# Editing a minibinder against an ArnR1-like winged helix-turn-helix protein

The target was an ArnR1-like winged helix-turn-helix domain-containing protein from unclassified Candidatus Bathyarchaeota.

Target sequence: MNRLLKLYRWRETCVHRNVSESFPSSSEKRSRIRLCLDVLRTISRGVAKPTNIMYRSNLSWGTLMRILDLLTEEGLVEFEIIGKRKIYRITRKGLDTLEYYRKIEEIFMSIE

Starting binder: PAAIRAAHRSFMSFLRRVGAWIFYDLRRALEEEEEEEEAEEEEEELLEDIRFWEMMMKMAEELFEILEELEEEEEQ

Predicted structure:
Amino acid sequence: MNRLLKLYRWRETCVHRNVSESFPSSSEKRSRIRLCLDVLRTISRGVAKPTNIMYRSNLSWGTLMRILDLLTEEGLVEFEIIGKRKIYRITRKGLDTLEYYRKIEEIFMSIE
Amino acid sequence: PAAIRAAHRSFMSFLRRVGAWIFYDLRRALEEEEEEEEAEEEEEELLEDIRFWEMMMKMAEELFEILEELEEEEEQ
């Protein structure tokens, strides 16, 4: 009970700041934070080839490469070179990061 | 627990690297503005991205403090 009350008060504070209204929706232009997390989520679902990731994420190739480099540098994804292709997969750190973001996102999406 | 702290550190590191990407693009757009008016639209989009990024940084820090307090209460 005490734990839920603290989370509820934090959520109410965020609502008063109008943060929920600033949080990007699926129909609006995606922020760079959202673009990176969408790619990470796509990889977490088993999409491993960059061309497939690009299609599923609706990104230009240049933007996708920038994001994949960022995620790799942060240790959230890793790749293997099989032949001439890079095959991506999510790391444990990447899964933990997605879960942390999901908690934040869930609070704001439930506000509507 | 210690897993929440590790996840927070990973998320904050991720946010800082995205911030570096945003500010790099902003600096480039400002340098191009003296030559091209189209860069002004990019600058406005980047400023909105920065505003959201700053808000996310602050909220993640506040959430972490709440989660730490909850962990301390469980250890009593």

All structures and outcomes here came from computational prediction of the interface, not from measurement.

## Round 1: Leu63Pro and Glu74Ala

Leu63Pro with Glu74Ala, both in the binder's second helix, was predicted to be tolerated. Proline kept leucine's contact with target Trp10 but lost Ile104, while alanine gave up a salt bridge to target Arg3. Proline usually strains a helix, so the neutral result was surprising, though new contacts from binder Ile4 may have compensated. The starting design remained the reference.

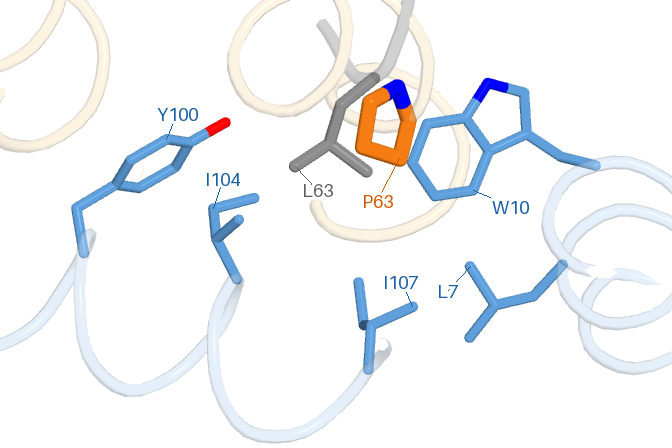
Leu63Pro near target Trp10 and Ile104, with the old side chain in gray, the new one in orange and target residues in blue. Dashes in these pictures mark polar contacts in a single prediction; the discussion ignores those that don't recur across predictions.

## Round 2: Phe11Arg and Asp49Leu

Phe11Arg with Asp49Leu was predicted to be severely damaging, and the pair was dropped. In the first helix, Phe11 had nestled against target Tyr100, Tyr101 and Ile104. In the second, Asp49 had held target Arg32 through a salt bridge and a hydrogen bond to its backbone. The variant could not be placed reliably. Putting charge in a hydrophobic patch and removing it from a polar one could each have hurt.

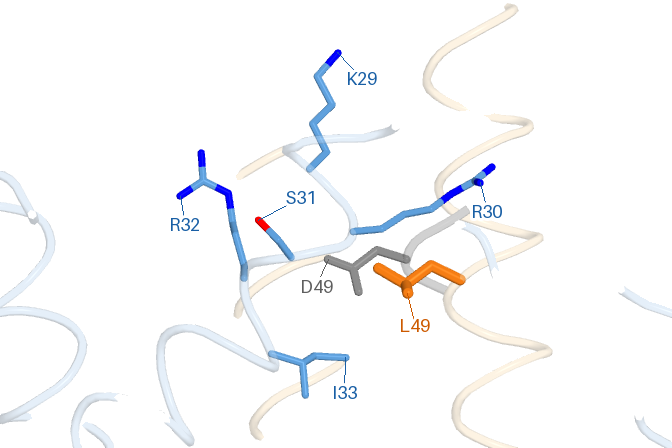
Asp49Leu beside target Ser31, Arg32 and Ile33.

## Round 3: Met56Gln

Met56Gln underperformed the reference in silico and was discarded. From the second helix, methionine had spanned target Phe23, Ile33, Tyr101 and Ile104, whereas glutamine reached only Ile33. Binder Asp49 also lost its hydrogen bond to the target backbone. Glutamine is similar in length, so its polar amide was probably a poor match for this greasy surface.

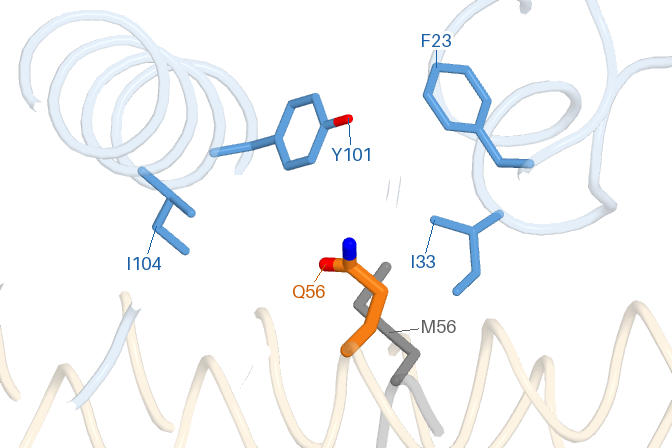
Met56Gln among target Phe23, Ile33, Tyr101 and Ile104.

## Round 4: Phe11Asn

Phe11Asn was predicted to be damaging and was not kept. Asparagine formed hydrogen bonds to target Tyr100 and Tyr101 but no longer reached Ile104, and binder His8 lost its hold on target Tyr100. The new polar bonds apparently could not replace the burial of an aromatic ring.

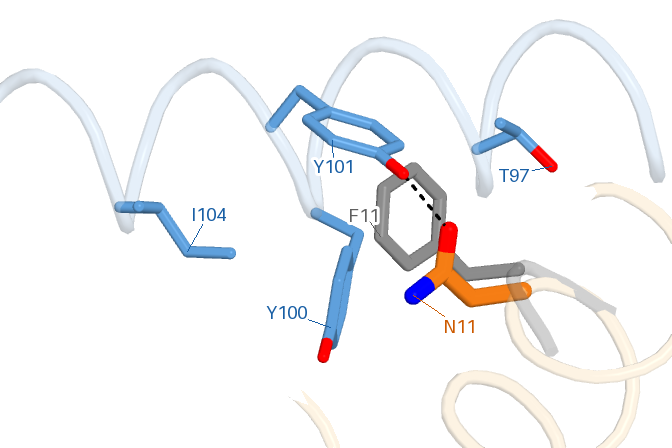
Phe11Asn with target Thr97, Tyr100, Tyr101 and Ile104.

## Round 5: His8Tyr and Leu63Val

Together, His8Tyr and Leu63Val outperformed the starting design in silico, giving a new reference. In the first helix, tyrosine stayed against target Tyr100 without histidine's hydrogen bond, and the backbone of binder Ala60 now bonded to that residue. Valine left target Trp10, kept Ile104 and picked up Ile107 and Phe108. A better hydrophobic fit along this target helix was a plausible cause, but neither edit was tested alone.

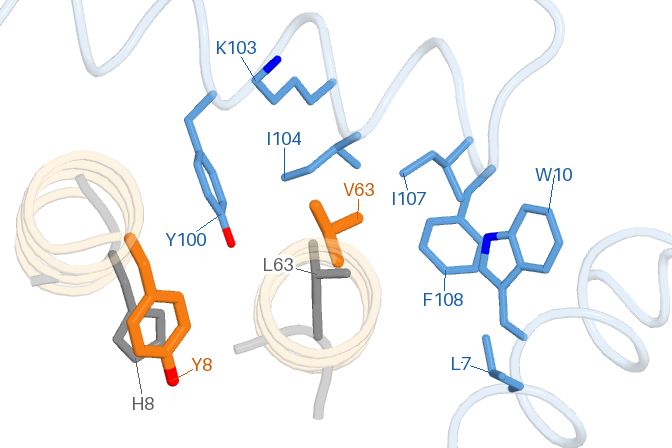
Leu63Val and His8Tyr with target Trp10, Tyr100, Ile104, Ile107 and Phe108.

## Round 6: Ala6Arg

Ala6Arg was predicted to be advantageous and joined the reference. This first-helix alanine had made no consistent contact, while the longer arginine just grazed target Asp96. So slight a touch explained little by itself, but attraction between opposite charges may have helped, and a later model showed the pair forming a salt bridge.

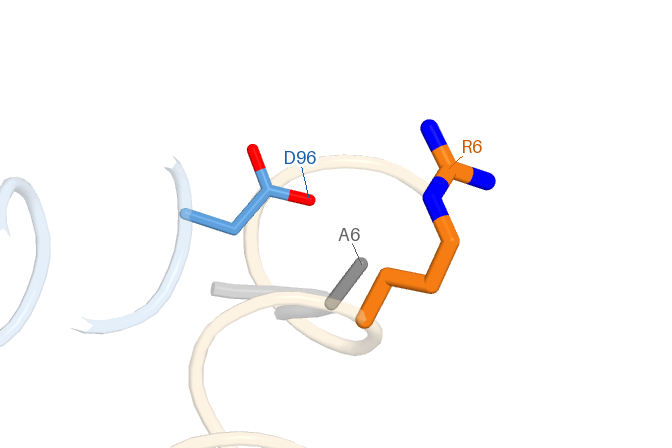
Ala6Arg beside target Asp96.

## Round 7: Phe11Val and Asp49Leu

Phe11Val with Asp49Leu underperformed in silico by a wide margin and was rejected. No trustworthy binding arrangement emerged. Valine is hydrophobic but probably too short to replace the ring against target Tyr100, Tyr101 and Ile104, and leucine cannot form a salt bridge with target Arg32. Asp49Leu had also featured in round 2, but each time Phe11 changed too, so its share of the damage stayed unknown.

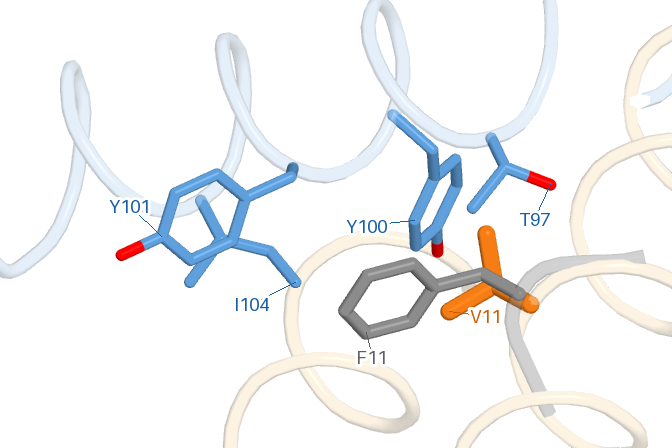
Phe11Val, with the variant laid onto the earlier design's pose, near target Thr97, Tyr100, Tyr101 and Ile104.

## Round 8: Ile22Thr and Glu65Pro

The combination of Ile22Thr and Glu65Pro outperformed the reference in silico, and both edits were carried forward. In the first helix, threonine only brushed target Arg32, where isoleucine had rested against it. In the second, proline lost glutamate's faint contact with target Arg3.

These local changes did not explain the gain. The binder may have settled differently, since its Ile4 now met target Tyr100 and Lys103, although its Phe14 and Met56 lost some packing.

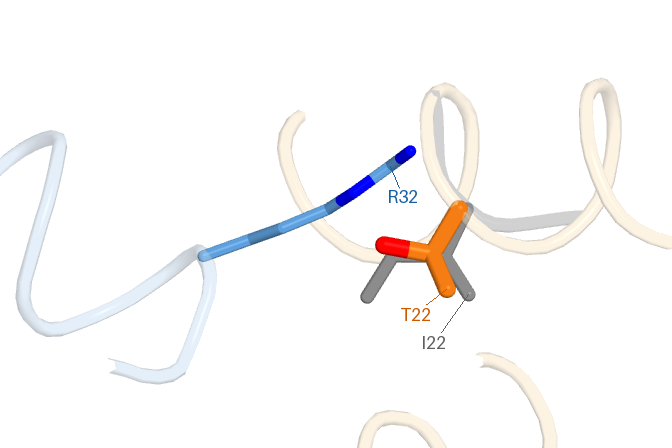
Ile22Thr next to target Arg32.

## Round 9: Arg17Ala and Phe52Glu

Arg17Ala with Phe52Glu was predicted to be damaging, so the reference stood. Alanine in the first helix gave up arginine's salt bridges to target Glu73 and Glu74. Glutamate in the second exchanged the ring's packing against target Ser31 and Ile33 for a hydrogen bond to Ser31. Lost charge pairing, lost hydrophobic cover or both could have been responsible.

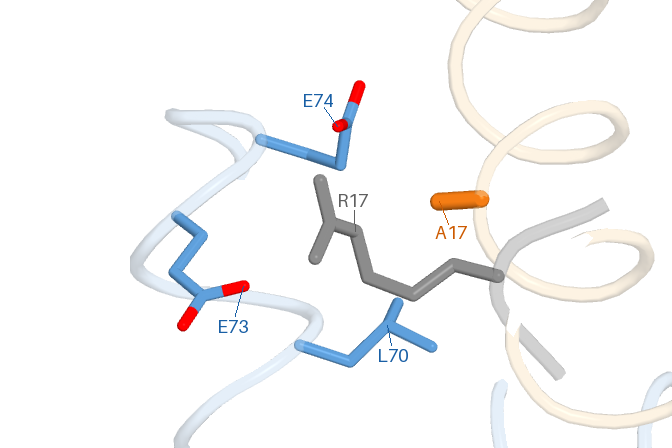
Arg17Ala with target Leu70, Glu73 and Glu74.

## Round 10: Glu69Tyr

Glu69Tyr was tolerated in silico but not adopted. The salt bridge to target Lys6 disappeared, and tyrosine found no lasting partner. This ion pair, late in the second helix, seemed to contribute little, as is common when charges are exposed to water.

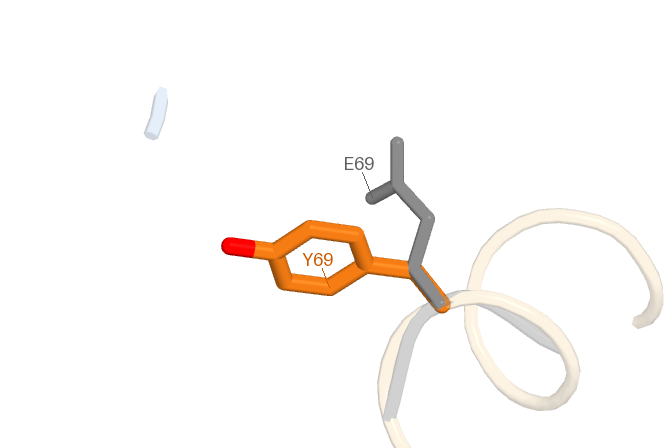
Glu69Tyr, with the old binder laid onto the new pose and no target residue close enough to draw.

## Round 11: Ser10Ala

Ser10Ala was predicted to be neutral, leaving the reference unchanged. Alanine lay against target Lys93 as serine had, suggesting that this first-helix position did not need a hydroxyl group.

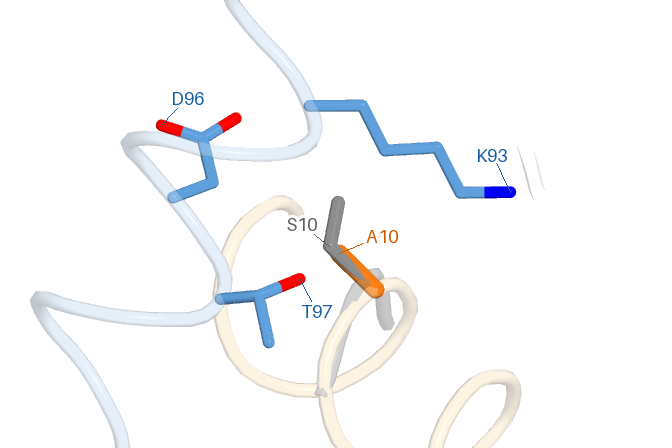
Ser10Ala near target Lys93, Asp96 and Thr97.

## Round 12: Glu48Asp and Met59Arg

Glu48Asp and Met59Arg, both in the second helix, roughly matched the reference in silico and were not retained. Neither acid at position 48 engaged the target. Arginine traded methionine's contacts with target Trp10 and Phe23 for Ile104, Phe108 and a salt bridge to Glu112. Its long aliphatic stem may have stood in for methionine, while packing lost at binder Met55 and Met56 perhaps offset the new bridge.

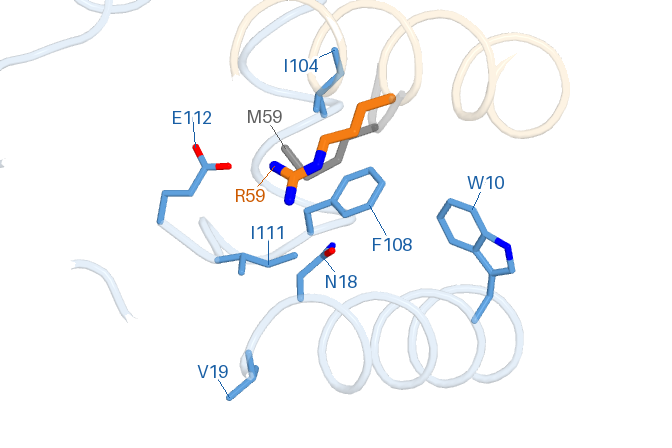
Met59Arg among target Trp10, Ile104, Phe108 and Glu112.

## Round 13: Val18Ile

Val18Ile was predicted to be tolerated, and the reference kept valine. The larger first-helix side chain retained target Ile33, left Arg32 and reached Cys36 and Leu70. There appeared to be room for an extra methyl group, but no clear reward for adding it.

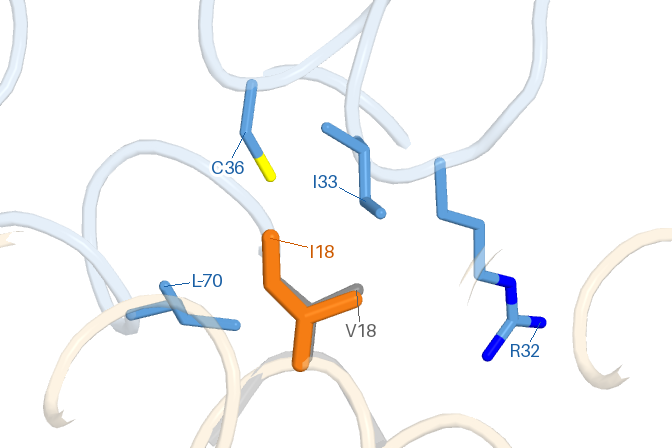
Val18Ile with target Arg32, Ile33, Cys36 and Leu70.

## Round 14: Arg6Phe and Met55Phe

Arg6Phe with Met55Phe came out about level in silico and was set aside. Position 6 lost its salt bridge to target Asp96. In the second helix, Phe55 kept target Val19 and extended to Trp10, Cys14 and Phe108. A loss at one site may have cancelled a gain at the other, though the paired edits could not establish that.

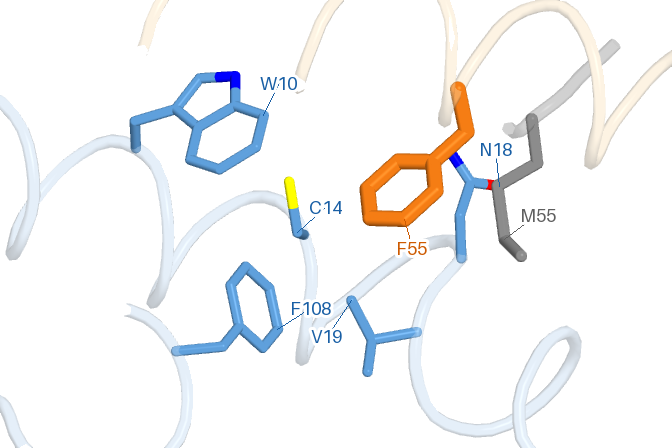
Met55Phe among target Trp10, Cys14, Val19 and Phe108.

## Round 15: Arg9Glu

The charge reversal Arg9Glu was predicted to be tolerated, without displacing the reference. Neither side chain at this first-helix position made a stable target contact, which probably explained the indifference. Binder Asp25 lost its salt bridge to target Arg66 at no evident cost.

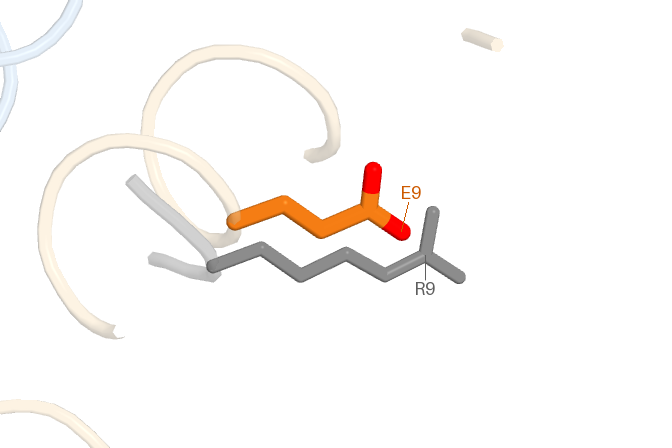
Arg9Glu, with no target residue near enough to be shown.

## Round 16: Arg17Lys

Arg17Lys was tolerated in silico and was not carried forward. Lysine preserved the contact with target Leu70 and the salt bridge to Glu73, but not the one to Glu74. Alongside round 9, this hinted that positive charge mattered more than arginine's shape, although that round had also changed binder Phe52.

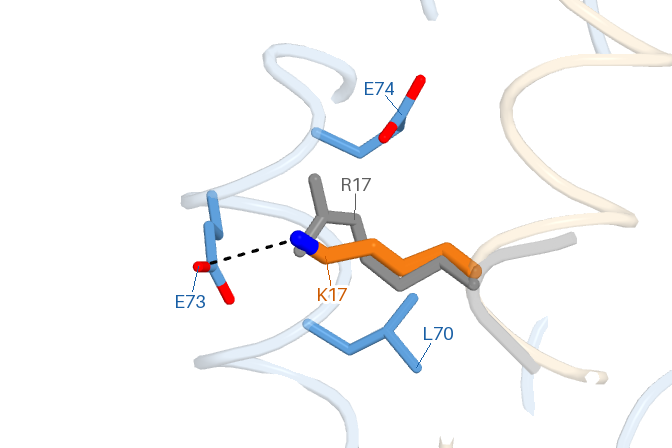
Arg17Lys beside target Leu70, Glu73 and Glu74.

## The design with Ala6Arg, His8Tyr, Ile22Thr, Leu63Val and Glu65Pro

The reference set in round 8 was the best overall. It outperformed the start by a large margin in silico, and its interface was predicted with confidence.

Final binder: PAAIRRAYRSFMSFLRRVGAWTFYDLRRALEEEEEEEEAEEEEEELLEDIRFWEMMMKMAEEVFPILEELEEEEEQ

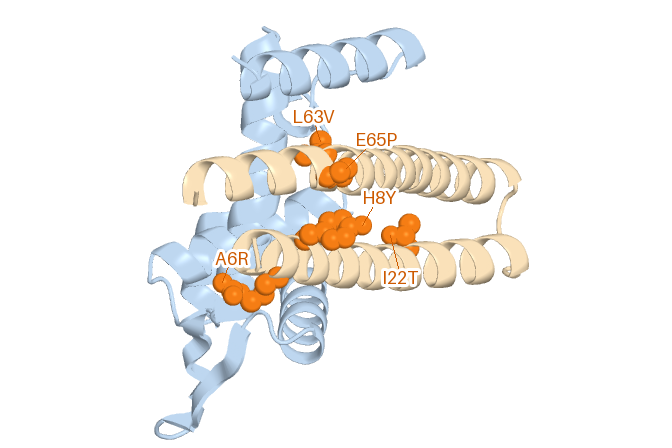
The whole final complex, with the target in pale blue, the binder in pale orange and side chains that differ from the start as orange spheres.

## What the predictions favored

The predictions favored large hydrophobic side chains at the heart of the interface: binder Phe11 against target Tyr100, Tyr101 and Ile104, and binder Met56 against target Phe23 and Ile33. A polar amide underperformed at either position. Binder Phe14 and Trp21 also packed broadly around target Leu70, but were never varied. Binder Tyr8 with Val63, and Thr22 with Pro65, earned support only as pairs.

Around that core, the best model matched charges: binder Arg6 with target Asp96, binder Arg17 with target Glu73 and Glu74, and binder Asp25 and Asp49 with target Arg32. Lysine served about as well at binder position 17, and positions 9, 10, 18 and 69 each accepted the substitution tried.

For predicted binding, the changes to avoid were making binder position 11 or 56 polar, replacing Phe11 and Asp49 together, and removing the charge at 17 along with the ring at 52. New hydrogen bonds did not rescue the variants that gave up aromatic packing.